User: An arginine on one helix of my target, a four helix bundle protein from an unclassified Gemmatimonas, meets a valine, an aspartate and a tryptophan of a nanobody.

Target: MPTHRDLKVWQRSHDLAARIHDVTRGNPAATAPDLVSQIRRSAQSIPANIAEGRGLRTNPQFRRHLDIALGSAAETDAHLSVCLDRDLLSAKLVLDLRDELSTIQRMLVALKGSLPQR

Starting nanobody: EVQLVESGGRLVRTGGSLRLSCAASGLTDGNYIMSWFRQAPGKEREVVADILSSSDFTWHADFVKGRFTISRDNAKNTVYLQMNSLKPEDTAVYYCARSSIYRPSRPKHWGQGTQVTVSS

Structure prediction before any mutation:
Amino acid sequence: MPTHRDLKVWQRSHDLAARIHDVTRGNPAATAPDLVSQIRRSAQSIPANIAEGRGLRTNPQFRRHLDIALGSAAETDAHLSVCLDRDLLSAKLVLDLRDELSTIQRMLVALKGSLPQR
Amino acid sequence: EVQLVESGGRLVRTGGSLRLSCAASGLTDGNYIMSWFRQAPGKEREVVADILSSSDFTWHADFVKGRFTISRDNAKNTVYLQMNSLKPEDTAVYYCARSSIYRPSRPKHWGQGTQVTVSS
Repeated sequence: MPTHRDLKVWQRSHDLAARIHDVTRGNPAATAPDLVSQIRRSAQSIPANIAEGRGLRTNPQFRRHLDIALGSAAETDAHLSVCLDRDLLSAKLVLDLRDELSTIQRMLVALKGSLPQR
Repeated sequence: EVQLVESGGRLVRTGGSLRLSCAASGLTDGNYIMSWFRQAPGKEREVVADILSSSDFTWHADFVKGRFTISRDNAKNTVYLQMNSLKPEDTAVYYCARSSIYRPSRPKHWGQGTQVTVSS
């Protein structure tokens, strides 16, 4: 049975979570530790839910996890806006991260729509 | 330690309404999911609804969409399940549960459950 590692959306969301962790080191973590903790957790929730849902027995269970991943993506997007508003990350960096997040969101919607009803 | 206590379950007529409450204590800050599950006699426990701790995101199972609504009051550390248009097949013990946002299918904390019985 194929694993979550075979899914392009998992690969992209995994890399996005790692990138968010990297760019929030240093000054953002020192200046706004609670916000940094929140964005890291919400970003990591995306690939975690794809992986958890892929391992479940039914498509409705997988769709539930894909919906949670979409909710976590929306949360991550909101945290990126706060990072921009507080000058914790550059506008260019925030734009790049939000573009990738938007791509991931579209891929999650497409994956969810492609699943059989059962 | 986290403790979850459900209340509000009772006998109601078909078509009736009921609101369940889940009071939480011992919560730590963080991103988590609060959920309602139910278990009817002889059936496996099934998820009814989810709400994320740090956003307005909610999810409802298809079999309750349009009839049940999960919500929360963060000031009271309480999660609710508003149940409308109740049917006999909604008869079950309803459980409140708390999961990390990473593993919603494996809650770490469960309440004791509250019995909902819907008469025909």

What surrounds that arginine?

Reply: All structures and binding outcomes here are computed, not measured. Numbering each chain sequentially, that is the target's R64, which forms a salt bridge with the binder's D50 and lies against V47 and W59. The binder's CDR2 loop also reaches the target's D67, I68, G71 and E75, while CDR3 stretches from the target's R41 to E52.

User: What would you expect from G30->S/N31->S in the binder's CDR1?

Reply: G30 grazes the target's R41, while N31 rests against R41 and hydrogen bonds to E75. Expect stronger binding, probably. S30 now hydrogen bonds to R41, while S31 only brushes it and loses E75. The new bond may outweigh that loss, though neither mutation is isolated. Both carry forward.

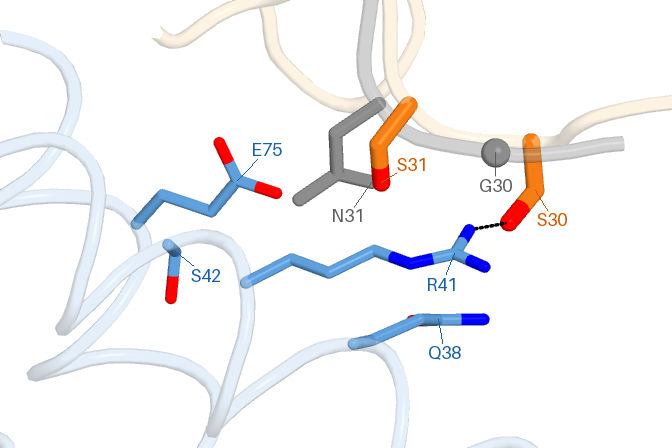
G30->S/N31->S near the target's R41 and E75, with old side chains gray, new ones orange and target residues blue. These views use one predicted model apiece and draw its polar contacts as dashes; some don't hold up in repeat predictions, and the text doesn't count them.

User: How does P104->S/S105->L affect the thermodynamic favourability of binding?

Reply: In CDR3, P104 nestles against the target's N49, H65 and I68, and S105 hydrogen bonds to E52. Predicted favourability drops sharply. The mutant has no reliable placement, so its contacts are unknown. Losing proline's rigidity, serine's hydroxyl or both could unsettle the loop.

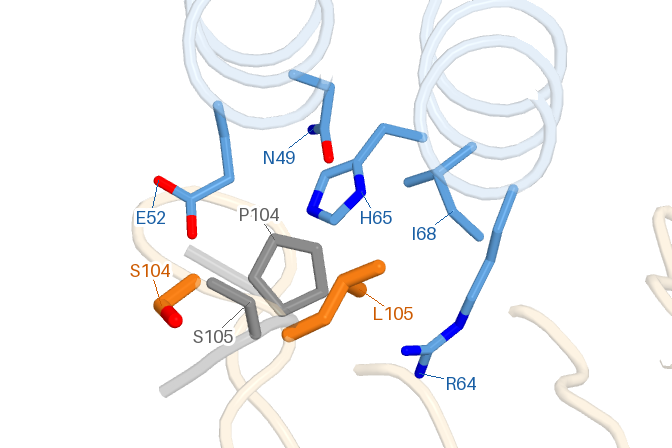
P104->S/S105->L beside the target's N49, E52, H65 and I68.

User: Characterise the effect of D29->E/D50->L.

Reply: D29 in CDR1 skims the target's R41, and D50 holds the salt bridge to R64. The prediction is very unfavourable, with no dependable bound structure. Leucine cannot pair with arginine's charge, a plausible cause, although E29 may contribute.

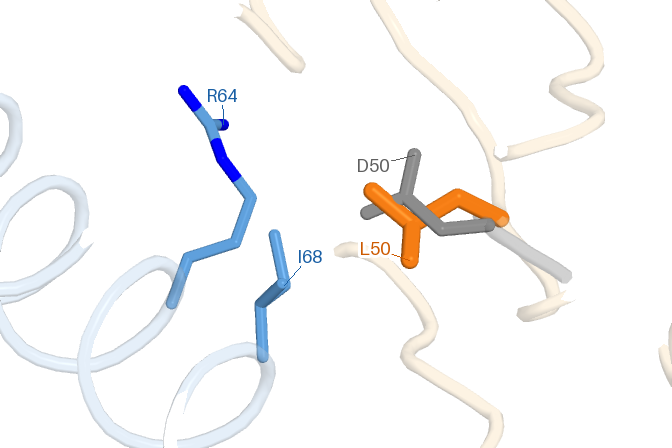
D50->L beside the target's R64 and I68.

User: What should I expect from R103->Y/P104->L?

Reply: R103 in CDR3 lightly touches the target's E52, and P104 sits against N49, H65 and I68. Expect much weaker binding, likely. The mutant's position is uncertain, but leucine may fit poorly where the compact proline sits, and tyrosine removes a positive charge near E52.

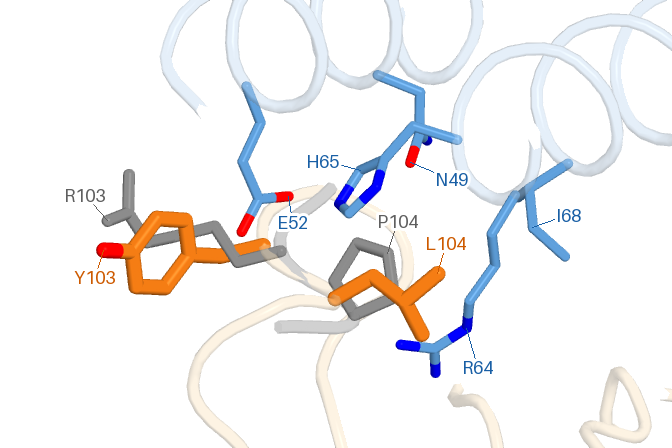
R103->Y/P104->L near the target's N49, E52, H65 and I68.

User: How does favourability respond to I101->V/R103->F?

Reply: I101 in CDR3 leans on the target's R41 and S45, with backbone hydrogen bonds to S45 and N49; R103 grazes E52. Computed favourability falls steeply, and no trustworthy arrangement emerges. Valine could keep those backbone bonds, so its shorter reach or the lost charge at 103 may be responsible.

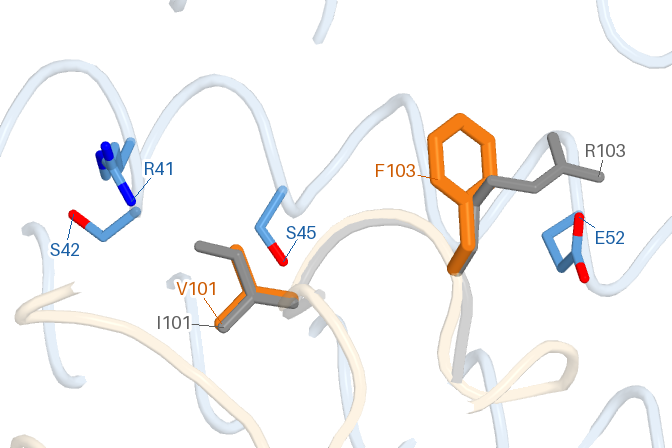
I101->V/R103->F near the target's R41, S45 and E52.

User: How would you characterise S54->N/Y102->K?

Reply: S54 in CDR2 hydrogen bonds to the target's E75, and Y102 in CDR3 spreads over R41, Q44, S45 and A48. Predicted binding suffers badly, leaving the complex unresolved. Lysine replaces a broad ring with a positive charge near R41, which may repel it; asparagine could also disturb the E75 bond.

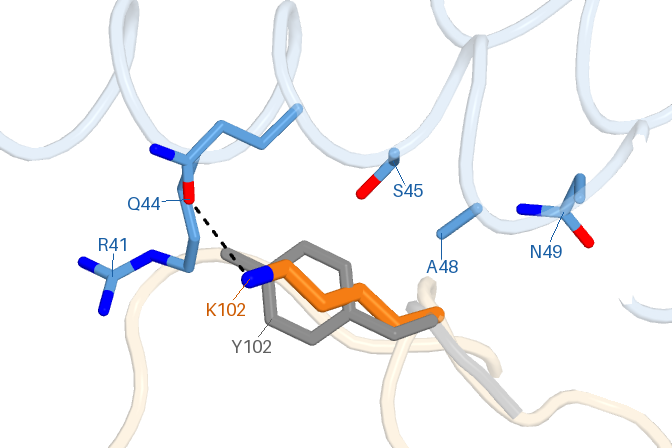
Y102->K beside the target's R41, Q44, S45 and A48.

User: What would you expect with D50->E/L52->S?

Reply: In CDR2, D50 pairs with the target's R64 and L52 covers G71. Expect far weaker binding, probably. The new contacts cannot be read reliably. Glycine leaves an open patch on a helix that serine may be too small to cover, and the longer glutamate may sit awkwardly.

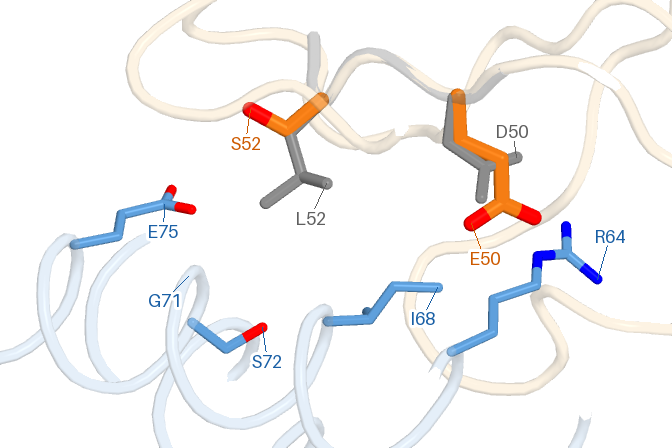
D50->E/L52->S, laid onto the earlier design's pose, near the target's R64, I68 and G71.

User: What happens to favourability with R103->Y/S105->L?

Reply: Both residues face the target's E52, R103 loosely and S105 through a hydrogen bond. Modelled favourability goes far down, without a settled binding position. P104 is intact here, which suggests that the polar residues flanking it matter too, singly or together.

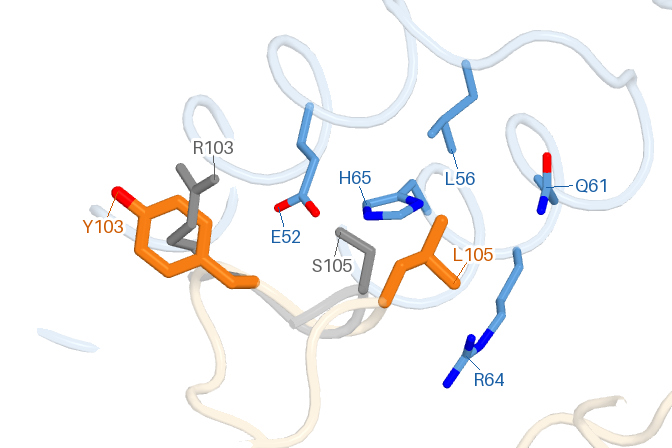
R103->Y/S105->L near the target's E52, L56 and H65.

User: Characterise I33->W/W59->M.

Reply: I33 in CDR1 touches the target's I68, while W59 in CDR2 lies along R64 and D67 and hydrogen bonds to D67. The predicted effect is strongly unfavourable, and the geometry is uncertain. Methionine lacks tryptophan's flat ring and hydrogen bond donor, while tryptophan at 33 may crowd I68.

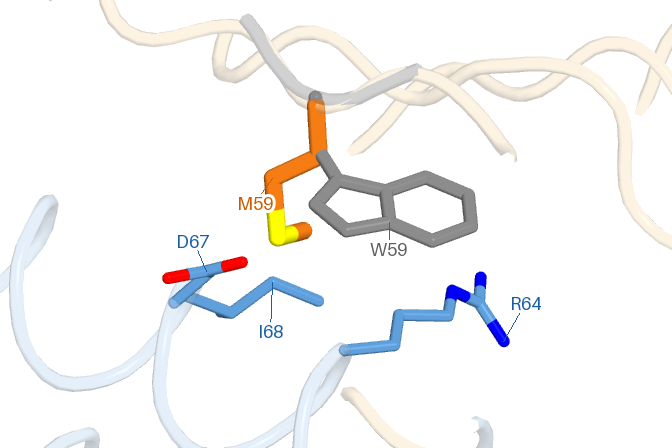
W59->M, laid onto the earlier design's pose, beside the target's R64, D67 and I68.

User: What would F57->V/S105->R be expected to do?

Reply: F57 in CDR2 covers the target's D67, I68 and G71, and S105 bonds to E52. Expect much weaker binding, likely. No convincing complex is predicted. Valine probably covers less of the helix, and arginine may be too long to replace serine, despite complementing E52's charge.

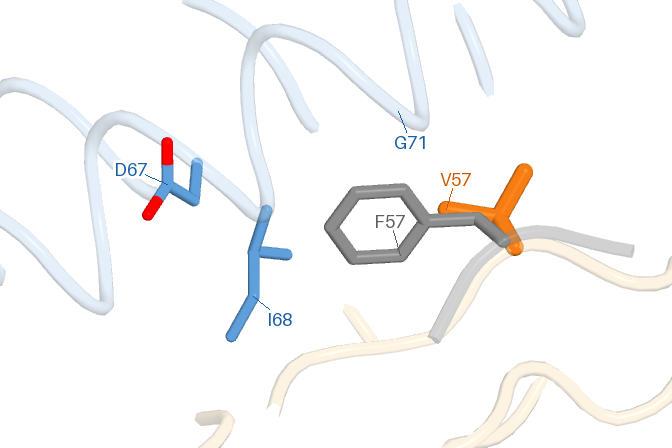
F57->V, laid onto the earlier design's pose, beside the target's D67, I68 and G71.

User: How is favourability affected by L52->Y/I101->Q?

Reply: L52 rests on the target's G71; I101 contacts R41 and S45, its backbone bonding to S45 and N49. Predicted favourability declines greatly, with no clear placement to explain why. Both mutations add polar groups, which could be costly if buried without partners.

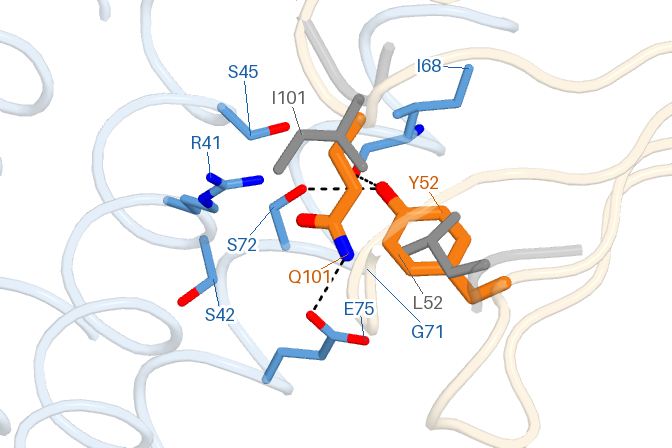
L52->Y/I101->Q near the target's R41, S45, I68 and G71.

User: Characterise the effect of L52->F/S100->D.

Reply: L52 rests on the target's G71, while S100 in CDR3 has no consistent target contact. The prediction is very favourable: binding improves greatly, making this the best design so far. F52 covers both I68 and G71, and D100 forms a salt bridge with R41. That arginine also gains a bond to the binder's S31 backbone and loses contact with I101. A nonpolar ring over the glycine and a new charge pair could both help. Both mutations carry forward.

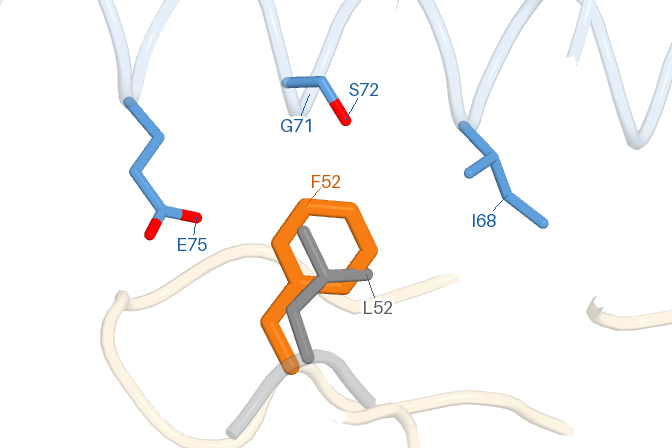
L52->F beside the target's I68, G71, S72 and E75.

User: What would you expect from W59->Y/S105->R on that design?

Reply: W59 lies against the target's R64 and D67, bonding to D67, and S105 bonds to E52 through both backbone and side chain. Expect far weaker binding, probably. Y59 keeps both neighbours but loses the hydrogen bond, and R105 trades E52 for contact with L56 and H65. Elsewhere, gains such as a bond from the binder's S31 to the target's E75 accompany lost contacts at the binder's F57, Y102 and P104. The missing bonds to D67 and E52 plausibly outweigh the gains.

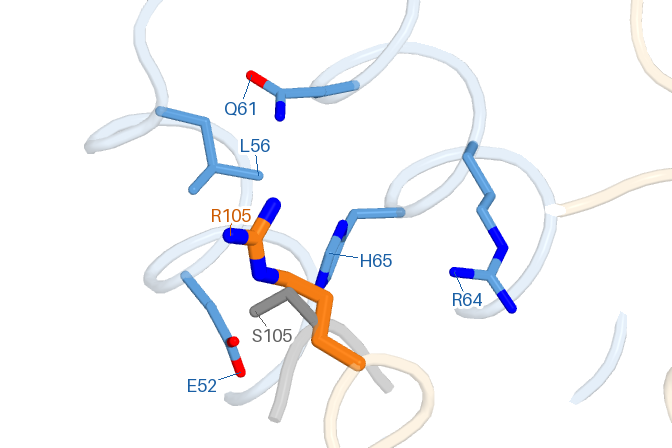
S105->R near the target's E52, L56 and H65.

User: How does D50->E/R103->Y change favourability?

Reply: D50 pairs with the target's R64, and R103 brushes E52. Computed favourability goes down substantially. E50 keeps the salt bridge, while Y103 finds no lasting partner. The binder's S54 and S55 gain backbone bonds to the target's E75, but F57 loses D67 and I68, and S31 loses its bond to R41. The longer acid may displace CDR2, though Y103 could also be responsible.

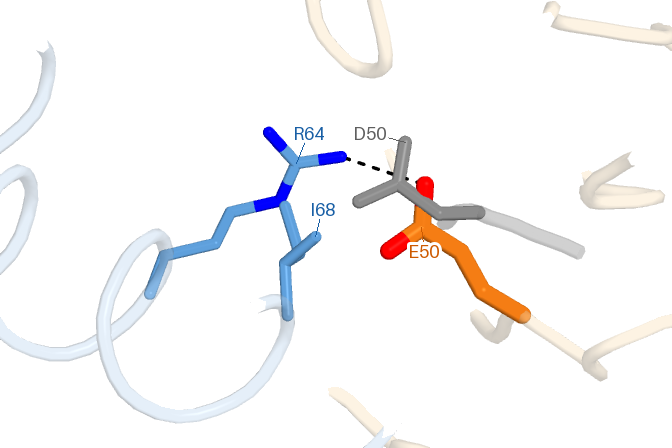
D50->E beside the target's R64 and I68.

User: How would you characterise R103->S/P104->S?

Reply: R103 skims the target's E52; P104 fits against N49, H65 and I68, with a backbone bond to R64. Predicted binding suffers heavily. Both serines make only glancing contacts. The target's I68 also loses the binder's I33 and F57, and D67 loses F57, suggesting that changing this part of CDR3 loosens the other loops too.

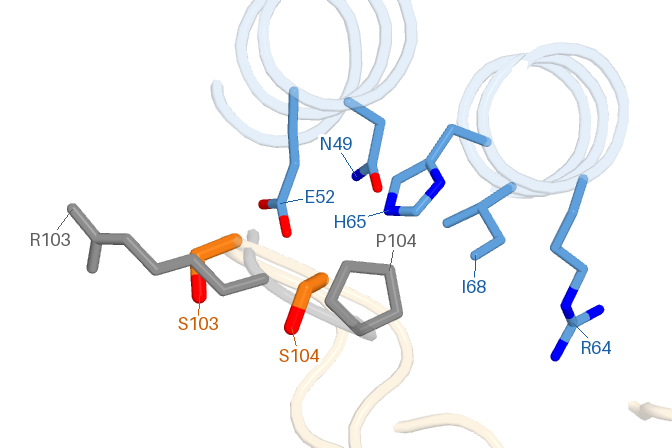
R103->S/P104->S near the target's N49, E52, H65 and I68.

User: What should I expect from S99->L/I101->R?

Reply: S99 in CDR3 has no regular target partner; I101 touches the target's S45, with backbone bonds to S45 and N49. Expect stronger binding, probably, so both mutations are kept. L99 just grazes R64. R101 retains the S45 contact and N49 bond, adding a hydrogen bond to S72 and a salt bridge with E75. Elsewhere, the binder's S30 takes over from S31 in bonding to R41, S105 reaches L56, and P104 loses its bond to R64. Arginine's reach to E75 is the likelier explanation, but it is not separated from L99.

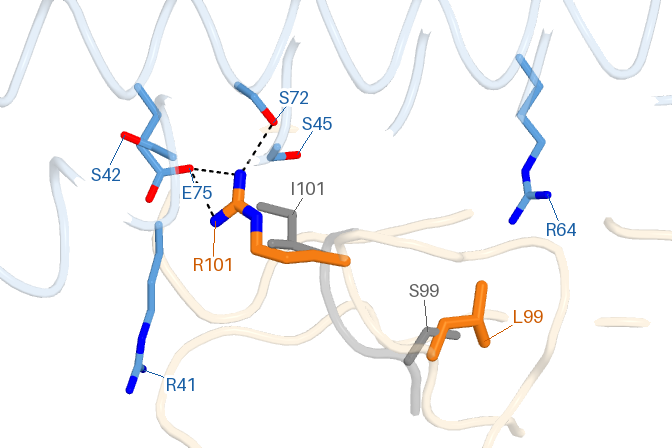
S99->L/I101->R near the target's S45, R64, S72 and E75.

User: Which design is best overall?

Reply: The one carrying G30->S/N31->S/L52->F/S99->L/S100->D/I101->R, which is predicted to bind far better than the start and has a confidently modelled interface.

Final nanobody: EVQLVESGGRLVRTGGSLRLSCAASGLTDSSYIMSWFRQAPGKEREVVADIFSSSDFTWHADFVKGRFTISRDNAKNTVYLQMNSLKPEDTAVYYCARLDRYRPSRPKHWGQGTQVTVSS

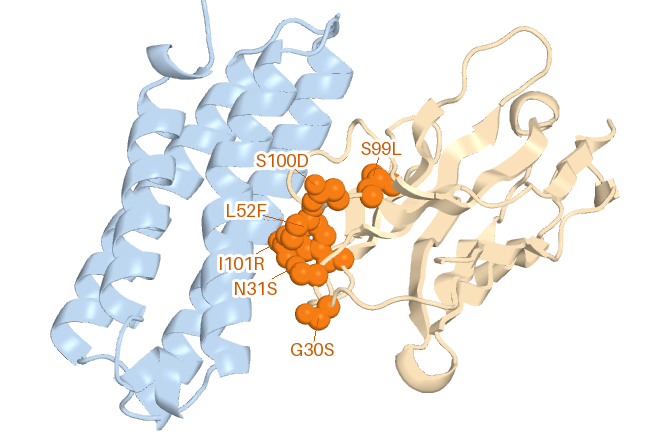
The whole final complex, with the target pale blue, the binder pale orange and side chains that differ from the start as orange spheres.

User: What does this target want from a binder?

Reply: The predictions favour a nonpolar centre surrounded by matched charges, although paired mutations leave individual contributions uncertain. The binder's I33, F52, F57 and P104 cover the target's I68, with both phenylalanines over G71. W59 lays its ring along R64 and bonds to D67, while Y102 covers the stretch from R41 to A48.

Around these, the target's arginines meet binder acids: D50 for R64, and D29 for R41, supported by S30. D100 pairs with R41 when introduced, but D29 holds that salt bridge in the final model. The target's glutamates each meet an arginine and a serine: R101 and S54 for E75, and R103 and S105 for E52.

The predictions disfavour mutants that replace the binder's D50, R103, P104 or S105, or change the aromatic residues at 57, 59 and 102. Positions 52 and 101 appear open to change but selective: mutants with serine or tyrosine at 52, or valine or glutamine at 101, fare poorly, while the favoured design has phenylalanine at 52 and arginine at 101.